The binder covered a largely helical surface of the target, a HEPN domain-containing protein from Actinomycetes. On this surface, aromatic and aliphatic side chains lay among aspartates and glutamines, offering both nonpolar and polar partners to a minibinder of 65 residues.

Target sequence: MPVDDLIRRVAVDRLELSATHLSAADHLLRESRFRMCVGRFYYAMYHVARAAAFVAFRGDDYERHAVLPQNLPSDLRDVDALSQDLQFARLLRNDADYDPYPASDQVWEADARGLSATASSFCAVVEQFVRSELESGI

Starting binder sequence: MSPSEADEAYRSLSALLSSLRNPAIGPRQREFVKDIGREFLRDEGDNPEIAELLEELREYLAANQ

This is the structural model for those sequences.
């Protein structure tokens, strides 16, 4: 398989994985599963961001969660804001998964809905970048 | 400071103010961005190239402690 075809396949697969997580997050949010949807929103952002890094750096995708926000492609629109959003989403997901407080799922509602808005905007912008790169990069 | 570095500081501060003014972000995200803003003031508070935006950030943080 030629390297460019491999890069395209991996990037498209990550976009699809991002969309799957986003759909799952939206479903969980509609079911008022606020802590659980946080993780799904984060992984939607994470996978689309890895797709962007992969196409921009031709196979280097910065898989480590702590490193990826600092290594978003500089050509992304408003990349500083996107970096901050991904950093925040990672920290919120860590808290949702591991911090016992707040224990009640209901107190997570405002943060879950806020992250939904952030993740939707992030994924739309970053997916457009990835598709634009795939269209022009070959 | 080079023009490229001044442009980066301006863009970073503009992004930060945009986030602080976004009513859709949740309370934990708002605190996260406020903490970034406080750190930005410590690091860039004297930068004359972005003084007007720095004043906006100071006003926001003073009103929303």
């Amino acid at each position: 398989m030629p390297v460019d075809d491999l890069i395209r396949r991996v990037a498209v697969d990550r976009l699809e994985l991002s969309a799957t997580h986003l759909s799952a997050a939206d479903h969980l949010l509609r079911e008022s599963r606020f802590r659980m949807c946080v993780g799904r929103f984060y992984y939607a952002m994470y996978h689309v961001a890895r797709a962007a890094a992969f196409v921009a750096f031709r196979g280097d995708d910065y898989e480590r969660h702590a490193v990826l926000p600092q290594n978003l492609p500089s050509d992304l629109r408003d990349v500083d804001a996107l970096s901050q959003d991904l950093q925040f989403a990672r920290l919120l997901r860590n808290d949702a998964d591991y911090d016992p407080y707040p224990a009640s799922d209901q107190v997570w509602e405002a943060d879950a809905r806020g992250l939904s808005a952030t993740a939707s905007s992030f994924c739309a912008v970053v997916e457009q970048f990835v598709r634009s790169e795939l269209e022009s990069g070959i | 400071m080079s023009p490229s570095e001044a442009d980066e500081a301006y863009r970073s501060l503009s992004a930060l103010l945009s986030s602080l003014r976004n009513p859709a972000i949740g309370p934990r995200q708002r605190e996260f961005v406020k903490d970034i803003g406080r750190e930005f003031l410590r690091d860039e508070g004297d930068n004359p190239e972005i003084a007007e935006l720095l004043e906006e950030l100071r006003e926001y943080l003073a009103a929303n402690q």

All structures and effects on binding described here came from a predictive model, not from laboratory experiments. Each trial introduced one mutation into the template, the best design up to that point.

## Trial 1: F32→H

Computationally, the binder carrying F32→H, in its second helix, bound far less favorably than the template. F32 had rested against Q87, F88 and L91 of the target, whereas the histidine variant could not be placed reliably. A smaller, more polar ring probably suited this mostly hydrophobic patch poorly.

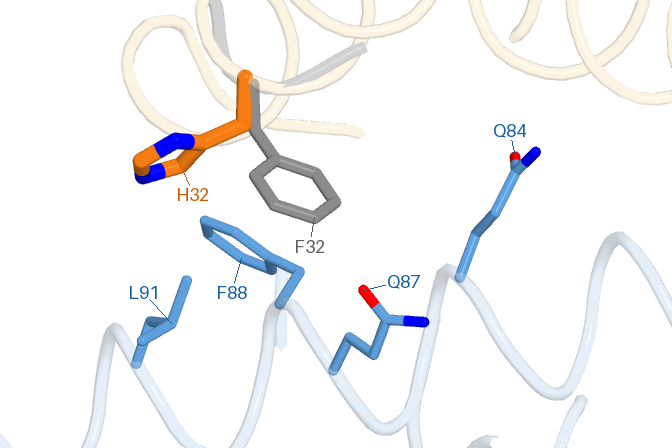
F32→H, laid onto the earlier design's pose, near target Q84, Q87, F88 and L91, with the old side chain gray, the new one orange and target residues blue. In every panel, a dashed line is a polar contact in that particular model; the description keeps to bonds found in a majority of the models.

## Trial 2: A24→Q

If tested, the binder's loop mutation A24→Q would be expected to come out about level with the template. Alanine had only grazed target G114 and A117, and the longer glutamine lay against A117. This added contact brought no evident advantage, and alanine was retained.

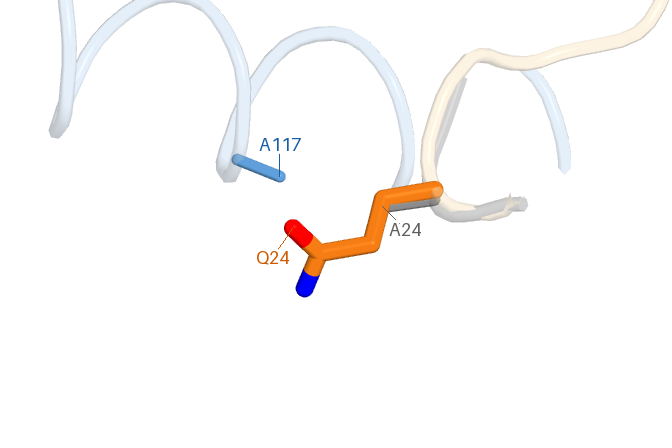
A24→Q beside target A117.

## Trial 3: F32→G

For F32→G, the prediction was far worse than for the template. Glycine removed the ring that had met target Q87, F88 and L91, and no dependable binding arrangement emerged. Both the missing nonpolar surface and glycine's tendency to destabilize helices may have contributed.

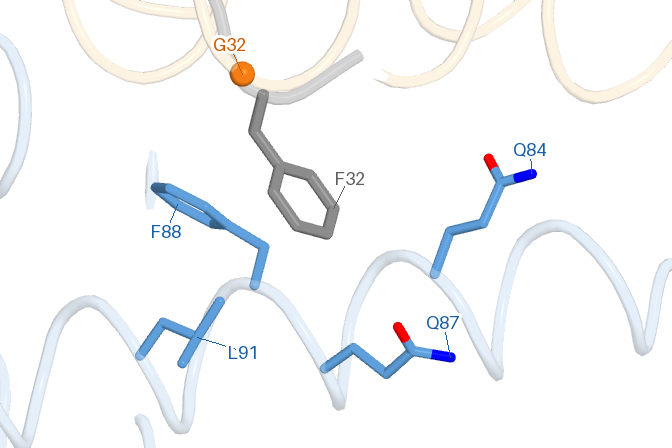
F32→G, laid onto the earlier design's pose, near target Q84, Q87, F88 and L91.

## Trial 4: I36→S

Owing to I36→S, in the binder's second helix, the modelled complex strengthened. Isoleucine had leaned on target Q84, while serine made no lasting contact with the target. The contacts did not explain the gain, although a small polar residue may have been easier to accommodate beside glutamine than a bulky hydrophobic one. This variant became the template.

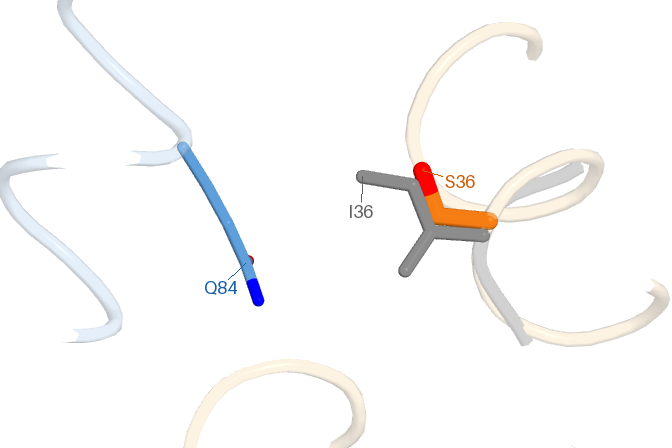
I36→S near target Q84.

## Trial 5: P27→I

P27→I, at the start of the binder's second helix, was predicted to be highly detrimental to binding. Proline had sat against target A110 and D111, and with isoleucine the binder's position became uncertain. Proline restricts the backbone and often favors the first turn of a helix, so it may have helped to position the neighboring binder residues R28 and Q29.

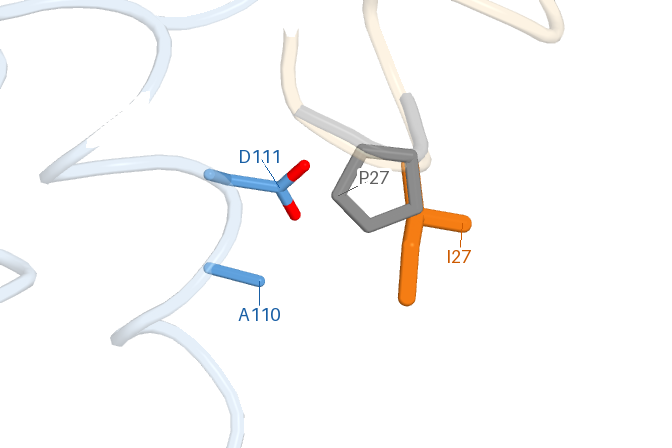
P27→I near target A110 and D111.

## Trial 6: S19→A

With S19→A in its first helix, the binder was predicted to hold the target less firmly. Serine and alanine each made only slight contact with target Q84, so the contacts offered little explanation. Loss of a hydroxyl capable of hydrogen bonding to the glutamine was one possible cause, and serine was kept.

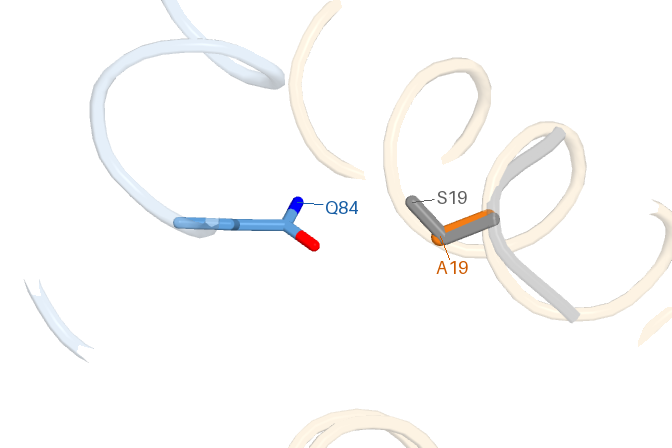
S19→A beside target Q84.

## Trial 7: F32→L

Computationally, the binder carrying F32→L compared very unfavorably with the template, which now contained S36. The phenylalanine's contacts with target Q87, F88 and L91 gave way to a complex with no reliable orientation. Because leucine is also nonpolar, hydrophobicity alone seemed insufficient, and the size or flat shape of the ring probably mattered.

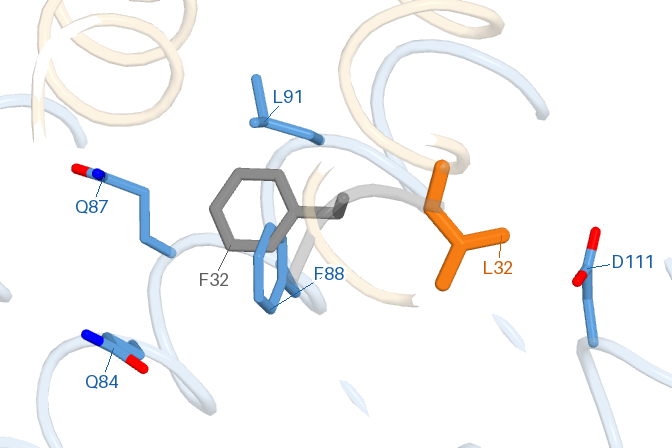
F32→L with target Q84, Q87, F88, L91 and D111.

## Trial 8: A24→S

In a test, A24→S would be expected to perform much like the template. Serine brushed target G114 and A117 just as alanine had. This loop position apparently lay too near the edge of the interface for a hydroxyl to matter, and the mutation was not adopted.

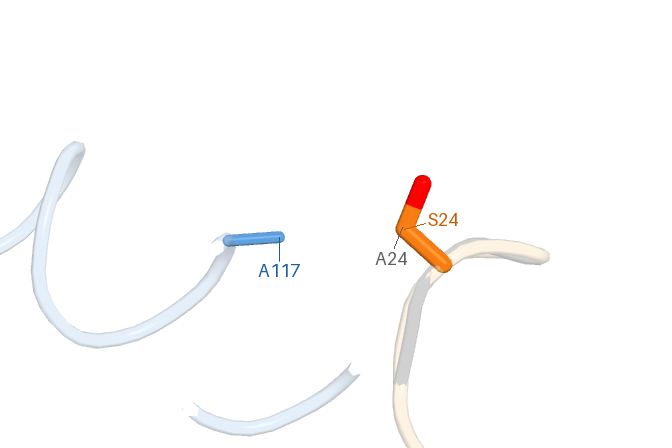
A24→S beside target A117.

## Trial 9: S12→K

For S12→K, in the binder's first helix, the prediction was better than for the template. Serine had formed a hydrogen bond to target D80 in the starting design, but in the current template it only skirted D80 and Q84. Lysine likewise touched D80 only lightly, so any benefit may have come from longer-range attraction between its positive charge and this acidic region. The new template carried both K12 and S36.

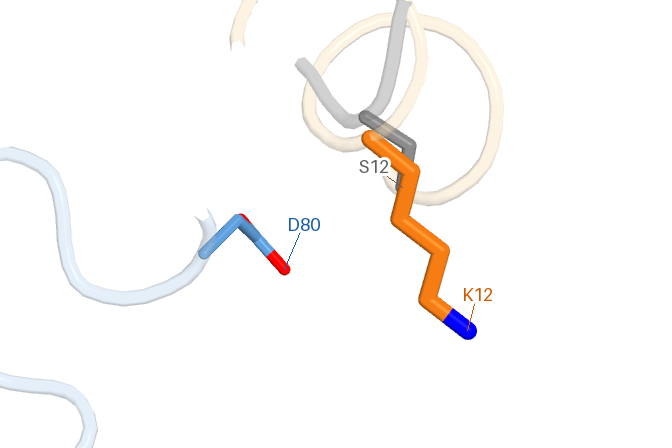
S12→K beside target D80.

## Trial 10: A24→Q

When A24→Q was made in the updated template, the modelled complex remained about as stable as before. Glutamine again replaced alanine's glancing contacts with target G114 and A117 by closer packing against A117. The repeated result supported a tolerant position, which remained alanine.

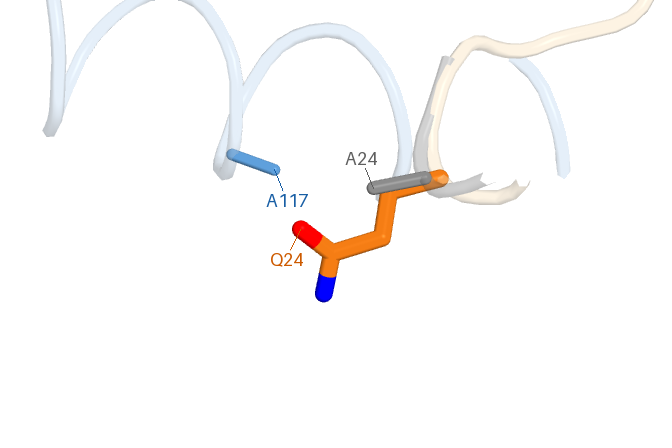
A24→Q next to target A117.

## Trial 11: F32→R

F32→R was predicted to be very harmful to binding relative to the template. Arginine kept the contacts with target F88 and L91, lost that with Q87 and formed a salt bridge to D95. Elsewhere, binder R28 left target F88, and binder Q29 lost its hydrogen bonds to D85 and T118. New backbone hydrogen bonds linked binder K12 and L16 to target Q84, and Q29 to target D111, but these gains apparently could not offset the loss of the ring and the disturbance around it.

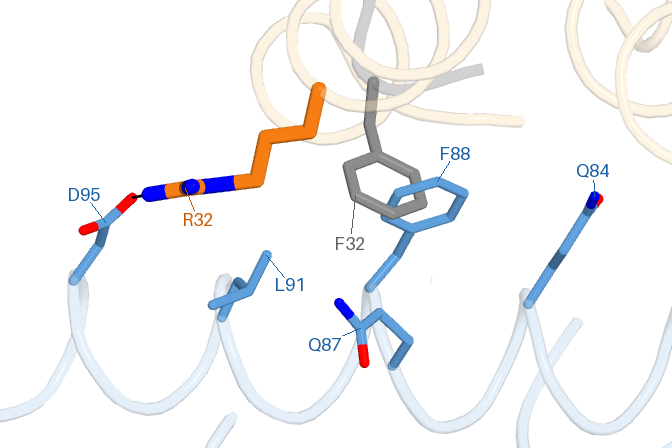
F32→R with target Q84, Q87, F88, L91 and D95.

## Trial 12: G26→I

With G26→I, in the loop just before its second helix, the binder held the target far less firmly in the prediction. Glycine had scarcely met target A110, D111 and G114, whereas isoleucine pressed against D111 and G114. However, binder P27 lost its packing on A110 and D111, and binder A15 parted from target A81. The branched side chain probably acted as a wedge, or disfavored a turn that glycine allowed.

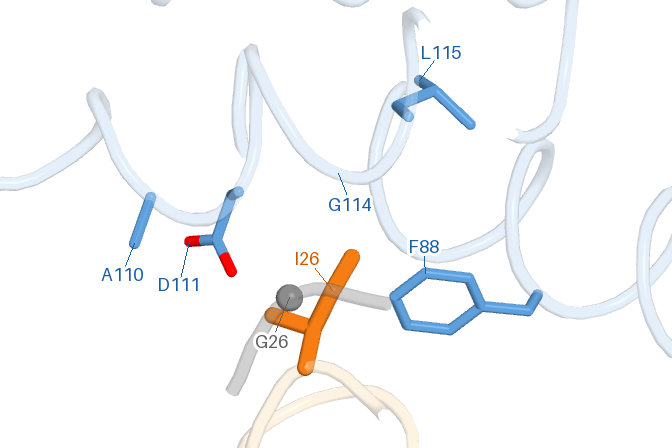
G26→I with target F88, A110, D111, G114 and L115.

## Trial 13: A15→K

Computationally, the binder carrying A15→K in its first helix bound much less favorably than the template. Alanine had fitted against target D80 and A81, while lysine reached instead to D78, packing there and forming a salt bridge. Binder K12 replaced R11 as the salt-bridge partner of target D80, and binder E8 came close to that like charge. Binder F32 gained contact with target Q84, but Q29 lost its hydrogen bond to target D85. Lysine seemed too long for this close approach between helices.

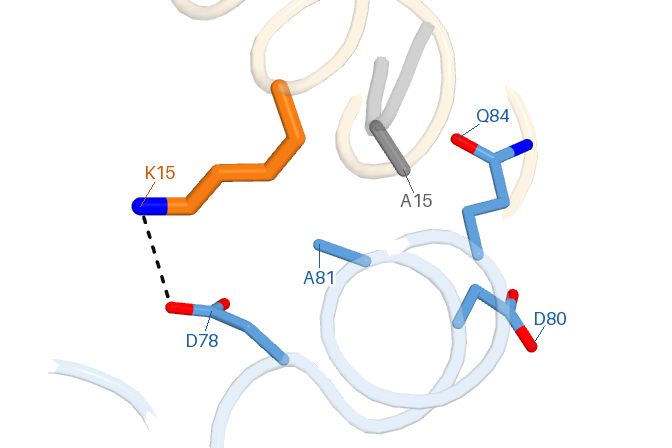
A15→K with target D78, D80, A81 and Q84.

## Trial 14: F32→L

If tested in the template containing K12, F32→L would be expected to fall far behind it. This time the binder shifted on the target, and leucine met L91 and L92 in place of Q87, F88 and L91. Binder R28 lost its packing on target F88 and its salt bridge to D95, and binder Q29 lost its hydrogen bond to D85. The phenyl ring thus appeared to keep its neighbors aligned with their partners.

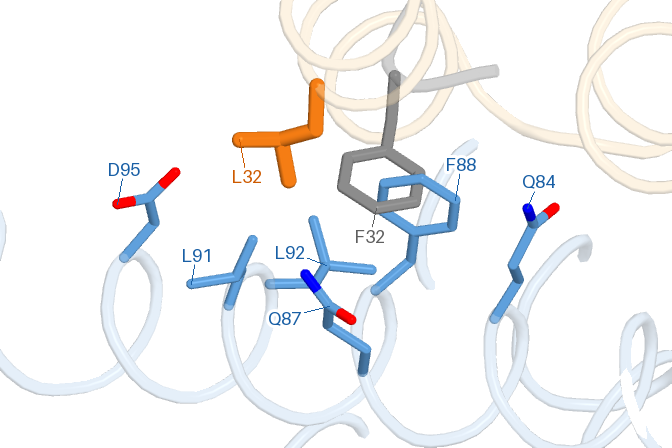
F32→L with target Q84, Q87, F88, L91, L92 and D95.

## Trial 15: D35→N

For D35→N, in the binder's second helix, the prediction was roughly equivalent to the template's. Neither side chain contacted the target consistently, which probably explained why removing the negative charge mattered so little. Aspartate was retained.

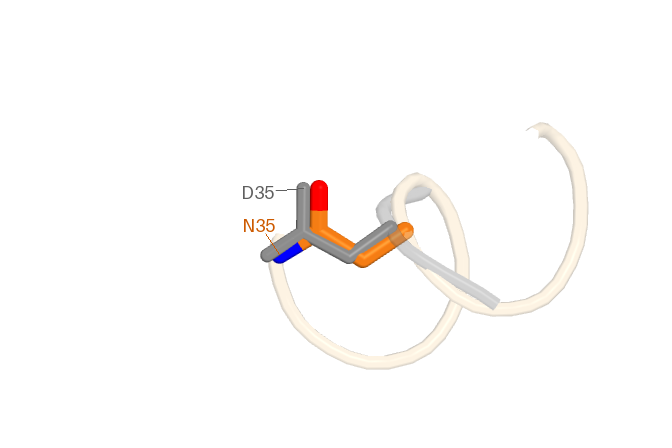
D35→N, with no target residue close enough to be drawn.

## Trial 16: R11→K

After R11→K, in the binder's first helix, the modelled complex stayed about as strong as before. Arginine had formed a salt bridge with target D80, which lysine only approached. Keeping a positive charge nearby may have sufficed, although no uncharged residue was tried here. The template kept arginine.

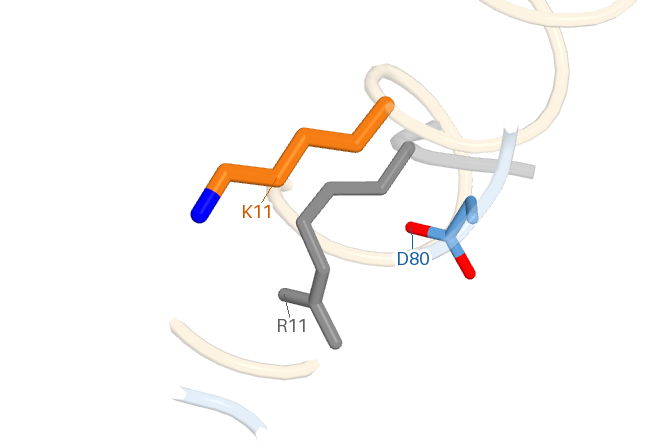
R11→K beside target D80.

## Trial 17: I25→L

I25→L, in the binder's loop, was predicted to be detrimental to binding. Isoleucine had lightly touched target G114 and T118, and leucine maintained no contact. As the two are isomers, the position of the branch may have affected either this marginal fit or the shape of the loop. The mutation was discarded.

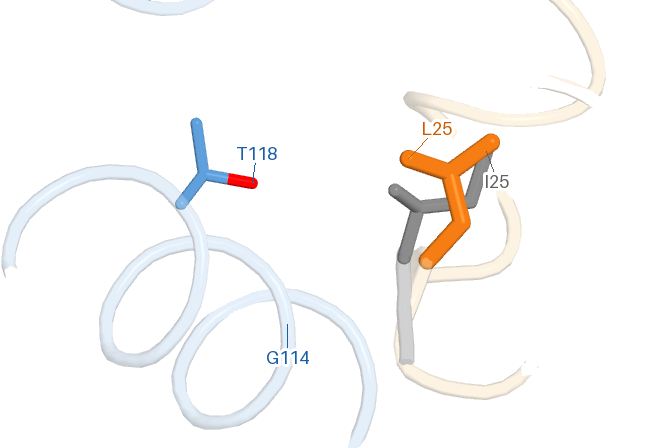
I25→L near target G114 and T118.

## The resulting design

The best design overall combined I36→S and S12→K. It was predicted to bind better than the starting design, and its interface was modelled with confidence.

Final binder sequence: MSPSEADEAYRKLSALLSSLRNPAIGPRQREFVKDSGREFLRDEGDNPEIAELLEELREYLAANQ

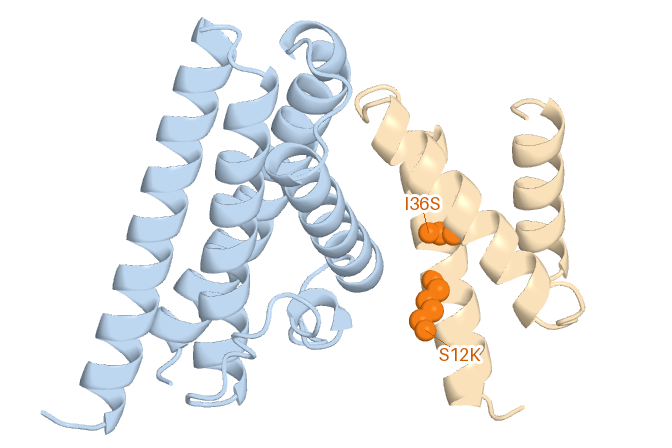
The whole final complex, with the target pale blue, the binder pale orange and the side chains that differ from the start shown as orange spheres.

The predictions favored an interface centered on the binder's second helix, with phenylalanine at position 32 against target Q87, F88 and L91. Binder R28 packed against target F88, L92, W108 and D111, formed salt bridges with D95 and D111, and made a backbone hydrogen bond to D111. Binder Q29 lay on F88 and hydrogen bonded to D85 and T118, while V33 rested on Q84. These last three binder positions were never mutated, so their roles were inferred from structure alone.

Around this core, the predictions favored isoleucine, glycine and proline at binder positions 25 to 27, and a small serine over isoleucine at 36. In the first helix, they favored positive charge at 12, near target D80, with either arginine or lysine at 11. They also preferred a compact alanine at 15, against D80 and A81, and serine at 19, which hydrogen bonded to Q84 in the final model. Positions 24 and 35 tolerated the changes tried. The mutations to avoid, by these predictions, were chiefly those that removed the phenyl ring at 32 or the proline at 27, or added bulk at 15 or 26, since even new salt bridges or packing did not compensate for disturbing the existing fit.